The target is a GNAT family acetyltransferase from a Lachnospiraceae bacterium, or possibly one domain of it. The site comprises its N-terminal loop and neighboring strands and helices, and the binder is an antibody Fv.

Target sequence: MIQTDMLHRPNLNYIKKERFTGSLNGLRYAIYKEVRDEEHTVLMACSYPEPFCFEKTPEEQKKYKEFEFSEEGLNEAINWLGSEE

Starting design: VH: DVQLQESGPSLVKPSQTLSLTCSVTGDSISNDFSSWIRKFPGNRLEYMGFVIYNGLTNYNPSLKSRISITRDTSKNQYYLDLNSVTTEDTATYYCANNGLAYWGQGTLVTVSA VL: DIVLTQSPATLSVTPGNSVSLSCRASQSVYSYLHWYQQKSHESPRLLIKYATESVSGIPSRFSGSGSGTDFTLSINSVETEDFGMYFCQQDDGDHPTFGGGTKLEIK

Folding the sequences together gives this model.
């Protein structure tokens, strides 16, 4: 469980501007802002296999889940990326 | 209360893998970002990356394919492996927790033939 | 990378006087800027978090100010135990980066 009072962690201010990426057990992941329309913004999490970057990985190999664009949603996204489900 | 201690070899030959252990006492790493940072001669600090309890990592792009950070939550330890080292990897290596709030003493690793 | 430029590189001061250390970011880091002290042969010690917030156990003579790109660490009435290196660190970018440091030494 990620503590919300940590100094350094992925933060929404960065994610508003850039895709946050990393690795997990031989897979890659991305967390980014997705604008649905002018009133709806969500937090997207995606896991995908090596060796290609997000843009070059075939869509059928990507697994997505959306979360609320909030600190709670970010914590849920991080936990989802680590879950065995 | 929280203490971090780096351990591992102080001398590594070029082309080998540098392997270090961070042992944490007084708190659990299962709720934390477990980080590595290094300080080069001349006092330049470089953030290397983190691992969290579920194995999720994020690495400094400058180290991309050479770095691996792993953990063992049952031992309350996490590890740094840096592959294919050169003399430019000579530095004092620190582990740090709670978002870089708590740092270990650091361990000097010299890469030389 | 977000570049943090610290000045001066070395600051000589007589104990009892006050000093200010500067950190400038290459782009706005908002308030995601932290200050550390590192004395010889010791680990870095967090002094100020989020530009201005106090840290438990740190003497009140240490304070921080600024936001965006310009940040200042102030030490009122420097004591002999304060001599050493001071680093700023940003936490807004892809990964943390550090300034080159300011050495605070006895005049």
């Amino acid at each position: 469980m990620i503590q919300t009072d940590m100094l350094h962690r992925p933060n929404l201010n960065y994610i508003k501007k850039e895709r946050f990426t990393g690795s997990l057990n031989g897979l890659r992941y991305a967390i980014y802002k997705e604008v649905r329309d002018e009133e709806h913004t969500v937090l997207m999490a995606c896991s995908y296999p090596e060796p290609f970057c997000f843009e070059k990985t075939p869509e059928e190999q990507k697994k997505y889940k959306e979360f609320e664009f909030s600190e709670e949603g970010l914590n849920e996204a991080i936990n989802w990326l680590g879950s065995e489900e | 209360d929280v203490q971090l201690q780096e351990s591992g070899p102080s001398l590594v030959k070029p082309s080998q893998t540098l392997s270090l252990t961070c042992s944490v006492t007084g708190d659990s790493i299962s709720n934390d970002f477990s980080s590595w940072i290094r300080k080069f001669p001349g006092n330049r600090l470089e953030y290397m990356g983190f691992v969290i309890y579920n194995g999720l990592t994020n690495y400094n792009p400058s180290l991309k394919s050479r770095i691996s950070i792993t953990r063992d939550t049952s031992k309350n330890q996490y590890y740094l492996d840096l592959n294919s080292v050169t003399t430019e990897d000579t530095a004092t290596y620190y582990c740090a927790n709670n978002g870089l709030a708590y740092w270990g003493q650091g361990t000097l690793v010299t890469v030389s033939a | 990378d977000i570049v943090l430029t610290q000045s001066p590189a070395t600051l000589s001061v007589t104990p009892g006087n006050s000093v200010s250390l500067s950190c400038r970011a290459s782009q706005s880091v908002y308030s995601y800027l932290h200050w550390y002290q590192q004395k010889s042969h010791e680990s870095p010690r967090l002094l100020i978090k989020y530009a201005t917030e106090s840290v438990s156990g740190i003497p009140s003579r240490f304070s921080g100010s600024g936001s965006g790109t310009d940040f200042t660490l102030s030490i009122n009435s420097v004591e002999t135990e304060d001599f050493g290196m001071y680093f700023c660190q940003q936490d807004d970018g892809d990964h943390p980066t550090f300034g080159g440091g300011t050495k605070l030494e006895i005049k």

All structures are computed models, and all outcomes are predictions drawn from them rather than measurements. Numbering is sequential along each chain. Binder residues are labeled heavy or light, and the others belong to the target. Each trial alters the parent sequence, meaning the best design so far, and swaps carry forward only where stated.

Trial 1 combines heavy D32I and heavy Y53N. The aspartate rests against target M6, while the tyrosine contacts I2 and hydrogen-bonds to N79. The pair is predicted to be tolerated, with no clear gain. The isoleucine reaches I2 and the asparagine makes no lasting contact, so one nonpolar contact may be replacing another.

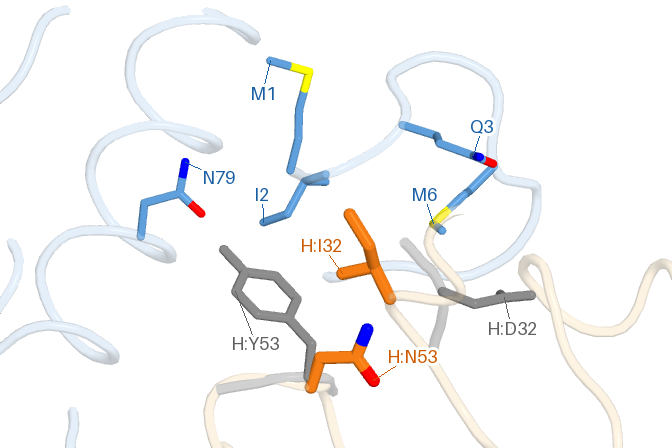
Heavy D32I and heavy Y53N near target I2, M6 and N79, with old side chains gray, new ones orange and target residues blue. Only one of the repeated predictions is pictured each time, with dashes for its possible hydrogen bonds; a bond that most other predictions lack is treated as absent in the text.

Trial 2 pairs heavy G55W with light D92T. The glycine grazes target S23 and L24, and the aspartate hydrogen-bonds to N13 and forms a salt bridge with K17. The variant underperforms in silico. It has no reliable pose, though tryptophan could plausibly strain a loop shaped around glycine.

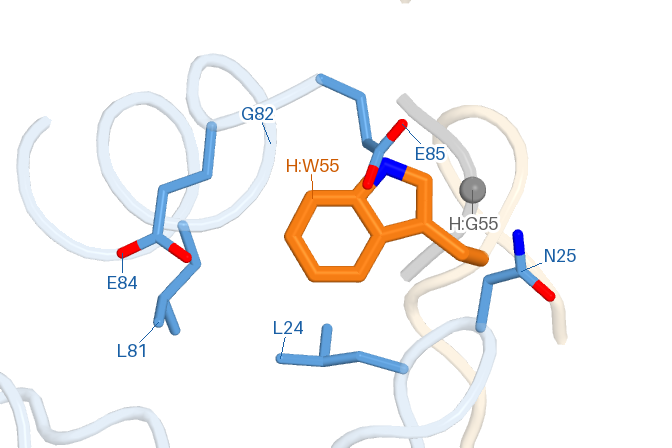
Heavy G55W near target L24, L81 and G82.

Trial 3 makes heavy I52D, light Y30M and light Y50F. Heavy I52 brushes target I2 and I78, light Y30 lies against N13, and light Y50 contacts L7 and hydrogen-bonds to the M6 and L7 backbone. The predicted effect is negative. The complex cannot be modeled confidently, but placing a charge beside nonpolar I2 and I78 is one possible cost.

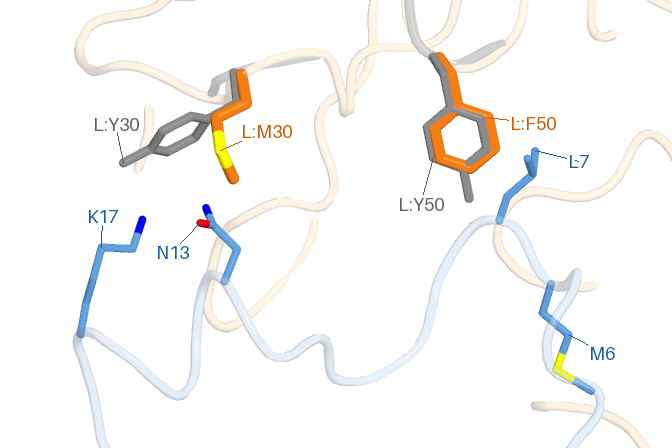
Light Y50F and light Y30M, overlaid on the parent's pose, near target M6, L7 and N13.

Trial 4 brings together heavy S30V, heavy F50I and light D91N. The serine skims target M1, the phenylalanine sits against P10 and F20, and the aspartate contacts H8 while its backbone hydrogen-bonds to N11. By the model, this variant is less likely to bind. Its placement is uncertain, so contacts cannot explain the decline.

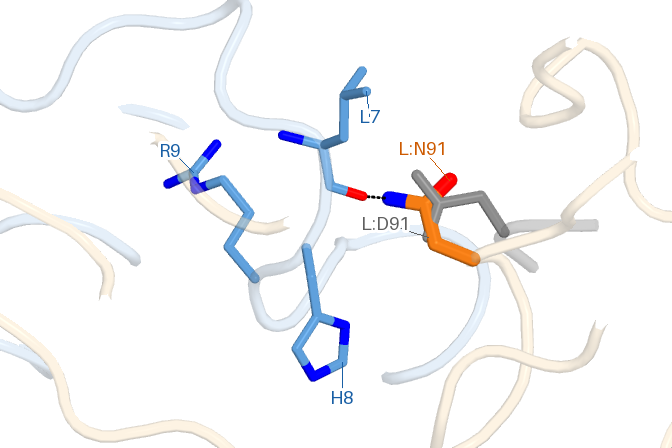
Light D91N near target L7, H8 and R9.

Trial 5 combines heavy N58H and light Y30D. The asparagine contacts target F20 and hydrogen-bonds to the T21 backbone, and the tyrosine leans on N13. The variant outperforms its parent in silico by a wide margin and becomes the parent sequence. Histidine keeps the asparagine's interactions, while light D30 hydrogen-bonds to N13. Target N11 also gains packing from light Y32 and a hydrogen bond from light D92. A ring against F20 and a fuller polar network may each contribute.

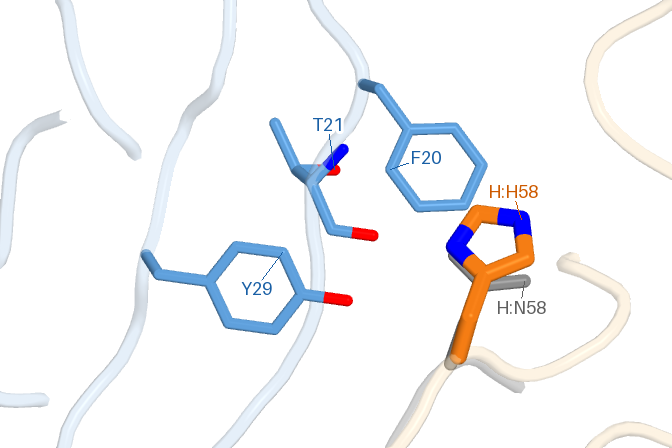
Heavy N58H near target F20, T21 and Y29.

Trial 6 changes CDR-H3 with heavy G99L and heavy Y102G. The glycine lightly touches target L7 and H8, and the tyrosine has no consistent contact. The swaps are expected to reduce affinity. Leucine reaches M6, but heavy L56 loses L81 and light D92 loses its bond to N11, suggesting that the altered loop shifts the wider fit.

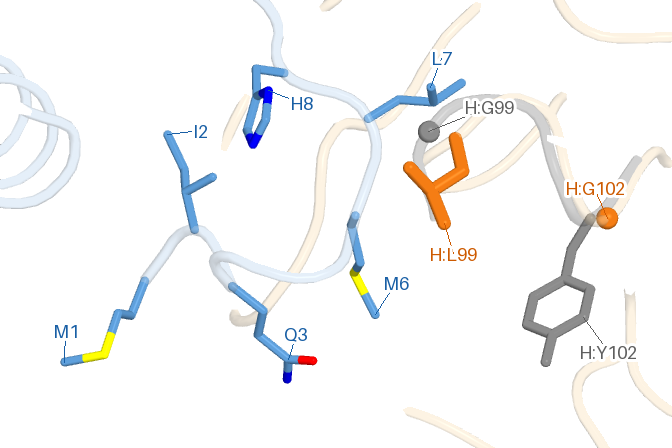
Heavy G99L and heavy Y102G with target M6, L7 and H8.

Trial 7 makes heavy H58N, light D92N and light D94P. Heavy H58 engages target F20 and T21, light D92 interacts with N11, N13 and K17, and light D94 rests on Y14. The set is predicted to be severely damaging. Heavy N58 and light P94 keep the same partners, but light N92 retains only the N13 bond and heavy L56 loses L24. Proline may distort CDR-L3, though no swap is isolated.

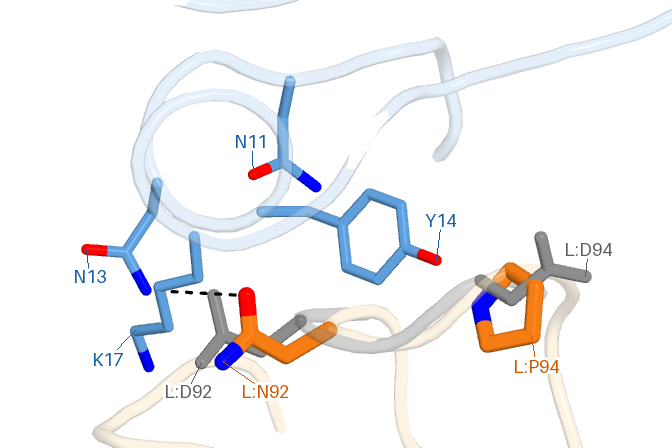
Light D92N and light D94P near target N11, N13, Y14 and K17.

Trial 8 pairs heavy F50L with the framework swap light K49R. The phenylalanine contacts target P10 and F20, and the lysine contacts L7. The predicted effect is strongly negative. Leucine meets H8 instead, while arginine contacts D5 and hydrogen-bonds to the T4 backbone. CDR-H3 gains packing on M6 and L7, but the additions may not repay the lost aromatic contact and the loss of light D92's bond to N11.

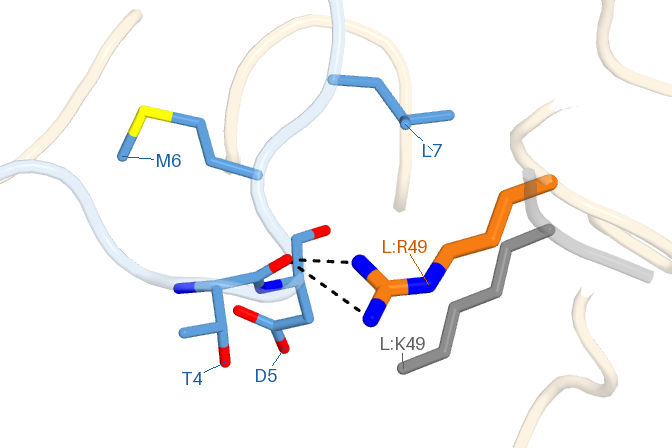
Light K49R near target T4, D5 and L7.

Trial 9 combines heavy H58Y and light D94A, replacing the histidine at target F20 and T21 and the aspartate at Y14. The variant is far less likely to bind, by the model. Packing on F20 and Y14 persists, but the T21 backbone bond disappears, as does light D92's bond to N11. Tyrosine probably cannot place its polar group where histidine does.

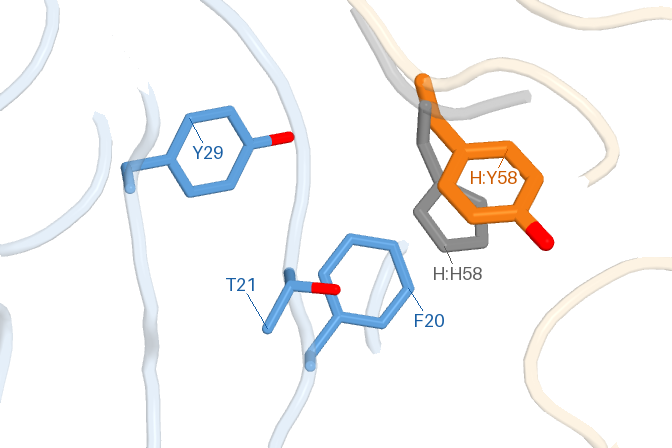
Heavy H58Y near target F20, T21 and Y29.

Trial 10 makes heavy H58N, light Y32E and light D94A. The histidine meets target F20 and T21, the tyrosine covers N11 and N13, and the aspartate contacts Y14. A large reduction in affinity is expected. Asparagine and alanine preserve the contacts at their positions, but glutamate hardly reaches N11 or N13, and light D92 loses its N11 bond. Uncovering this polar patch may be part of the cost.

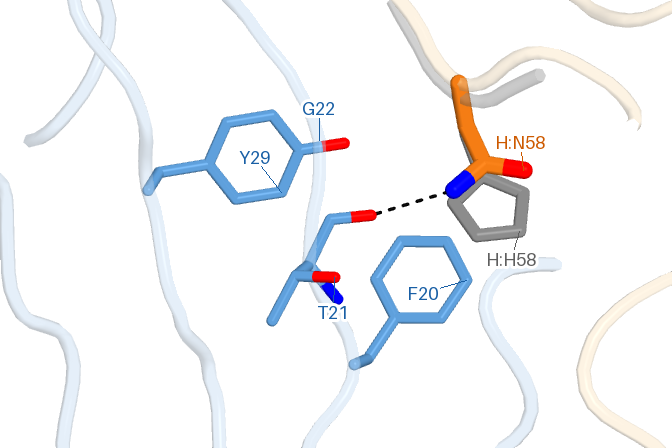
Heavy H58N near target F20, T21 and G22.

Trial 11 introduces heavy N98G, light D92A and light D94E. Heavy N98 grazes target M6 and L7, light D92 engages N11, N13 and K17, and light D94 contacts Y14. The design underperforms badly in silico. Glycine only brushes L7, glutamate stays on Y14, and alanine makes none of the former polar interactions. That loss may outweigh a new backbone bond between heavy G99 and target H8.

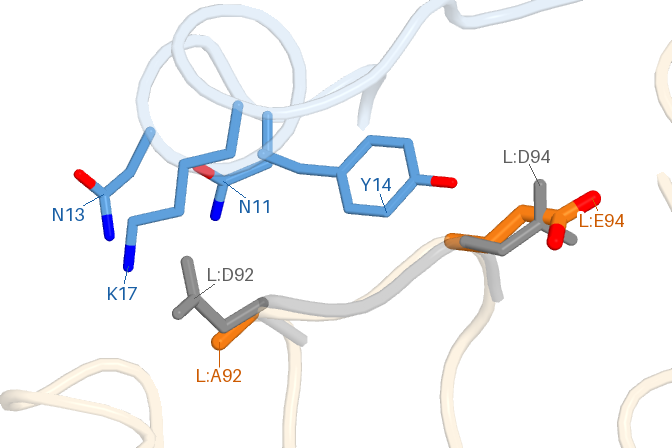
Light D92A and light D94E near target N11, N13, Y14 and K17.

Trial 12 makes heavy L100T, light Y50F and light D92N. The leucine skims target H8, the tyrosine contacts L7 and hydrogen-bonds to the M6 backbone, and the aspartate engages N11, N13 and K17. The combination is predicted to be advantageous, and all three swaps enter the parent sequence. Threonine grazes L7, phenylalanine lies against D5 and L7, and asparagine keeps the N11 and N13 bonds without the salt bridge. Heavy F33 and heavy F50 gain contact with H8, and heavy N98 with M6. Closer packing around this loop may offset contacts lost elsewhere, including at L81 and G82.

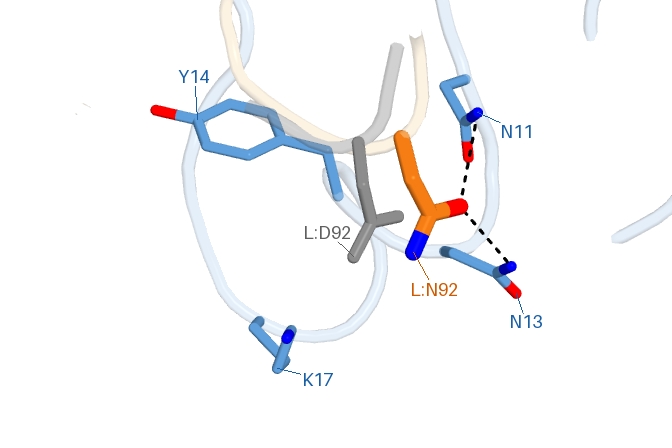
Light D92N near target N11, N13 and K17.

Trial 13 changes CDR-H1 with heavy F33W and heavy S34W. The phenylalanine nestles among target I2, M6, H8, R9 and P10, while the serine has no stable contact. Predicted affinity is essentially unchanged, and the parent sequence stays. Heavy W33 keeps all those partners except H8, and heavy W34 does not engage the target. Heavy N54 regains G82, but heavy F50 loses P10 and light H34 loses a bond to the L7 backbone, so the effects may cancel.

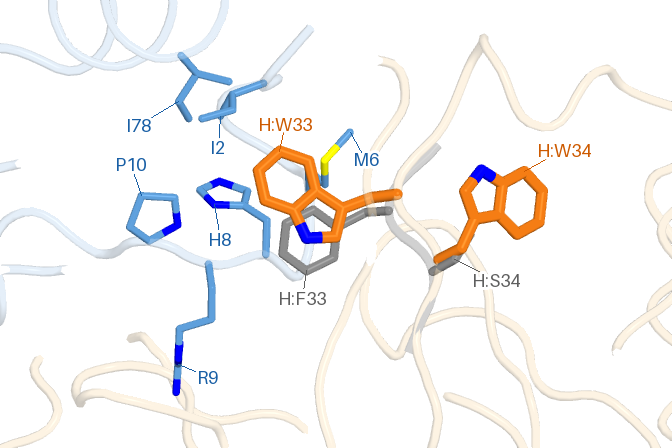
Heavy F33W and heavy S34W with target I2, M6, R9 and P10.

Trial 14 combines heavy D32N, heavy F33W and heavy S34W. Of the old residues, only the phenylalanine steadily touches the target, along its N-terminal loop. The swaps are expected to enhance affinity and all carry forward. Heavy W33 contacts I2, M6, R9, P10 and now I78, heavy N98 packs against H8 and hydrogen-bonds to its backbone, and light Y32 regains N11. Only heavy D32N separates this design from trial 13, so it makes the difference in this background. The new asparagine has no steady target contact, which suggests an indirect effect through charge or loop shape.

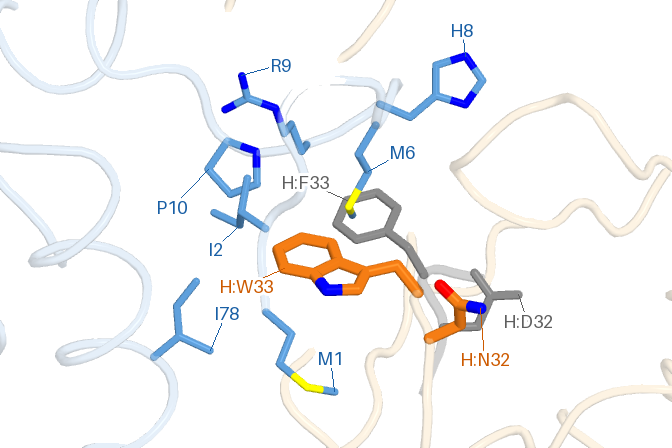
Heavy F33W and heavy D32N with target I2, M6, P10 and I78.

Trial 15 makes the reversions heavy W33F and light N92D. The tryptophan spans the target's N-terminal loop and I78, and the asparagine hydrogen-bonds to N11 and N13. The predicted effect is negative. Phenylalanine misses I78, aspartate recovers the K17 salt bridge but loses N11, and heavy Y53 loses its bond to the M1 backbone. The salt bridge seems insufficient compensation.

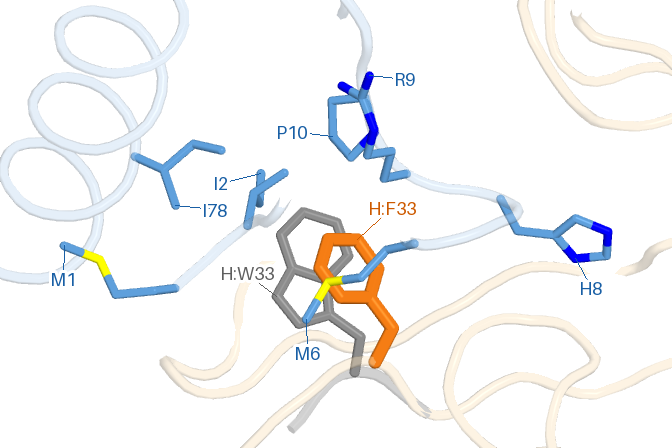
Heavy W33F near target I2, M6, P10 and I78.

Trial 16 pairs heavy L56I with heavy T100S. The leucine rests on target L24 and Y29, and the threonine on L7. By the model, binding becomes much less likely. Isoleucine adds I78 and L81 to the leucine's partners, but serine scarcely reaches L7 and light Y36 loses its hydrogen bond to H8. The fit around L7 and H8 may matter more than extra helix contact, or the beta-branched isoleucine may strain its own loop.

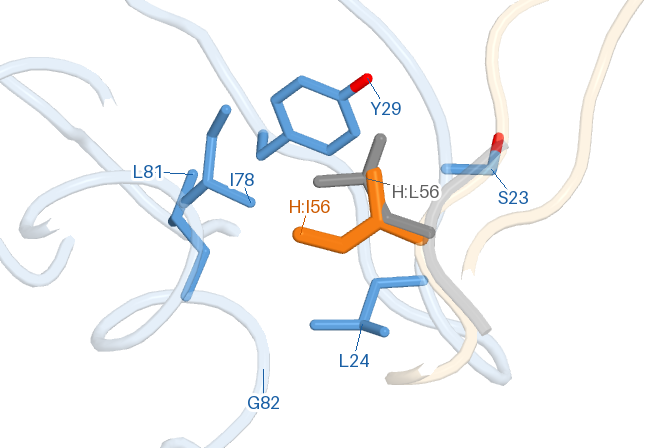
Heavy L56I near target L24, Y29, I78 and L81.

Trial 17 introduces heavy Y53I, light H34F and light K49Y. The tyrosine contacts target M1 and hydrogen-bonds to its backbone and to N79, the histidine sits against L7, and the lysine brushes D5. The set is predicted to be highly damaging. No dependable pose emerges, so lost hydrogen bonds and crowding near L7 remain conjectures.

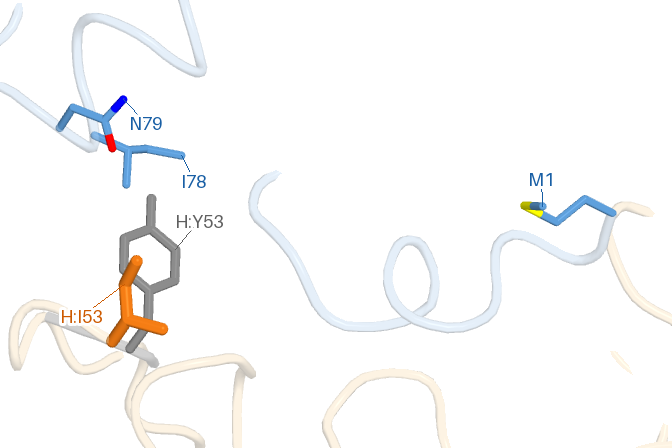
Heavy Y53I near target M1, I78 and N79.

The best design overall comes from trial 14 and far outperforms the start in silico, with a confidently modeled interface. Its heavy chain carries D32N, F33W, S34W, N58H and L100T, and its light chain carries Y30D, Y50F and D92N.

Final design: VH: DVQLQESGPSLVKPSQTLSLTCSVTGDSISNNWWSWIRKFPGNRLEYMGFVIYNGLTHYNPSLKSRISITRDTSKNQYYLDLNSVTTEDTATYYCANNGTAYWGQGTLVTVSA VL: DIVLTQSPATLSVTPGNSVSLSCRASQSVDSYLHWYQQKSHESPRLLIKFATESVSGIPSRFSGSGSGTDFTLSINSVETEDFGMYFCQQDNGDHPTFGGGTKLEIK

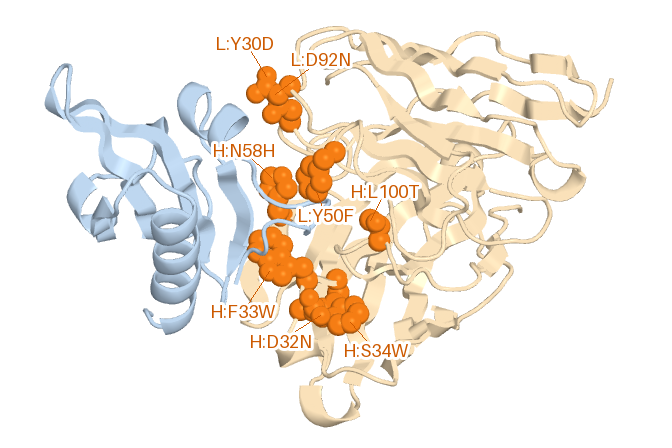
The final complex, with the target pale blue, the binder pale orange and side chains that differ from the start as orange spheres.

The predictions favor a binder that encloses the target's N-terminal loop with both chains. Aromatic side chains suit heavy 33 and heavy 50, where tryptophan bridges the loop to I78 and phenylalanine covers P10 and F20. Alongside heavy W33 and heavy W34, neutral asparagine is preferred to aspartate at heavy 32. Target L7 takes packing from heavy T100, light H34, light L46 and light F50, while H8 takes hydrogen bonds from heavy N98, light Y36, light Q89 and light D91.

At target N11, N13 and Y14, the favored arrangement uses short hydrogen-bonding side chains, light D30, light N92 and light D94, beside the ring of light Y32. A salt bridge to K17 appears dispensable. On the strands, heavy H58 offers both a ring for F20 and a bond to the T21 backbone, heavy T57 pairs with S23, and heavy L56 covers L24 and Y29. Heavy Y53 links M1 and N79.

The predictions disfavor combinations that add bulk at the glycines heavy 55 and heavy 99, put a charge at heavy 52, remove the ring at heavy 50 or light 32, or replace heavy H58 or light D94. Even the conservative pair heavy L56I and heavy T100S fares poorly. Because these swaps all come in groups, the cautions apply more firmly to the combinations than to any single residue.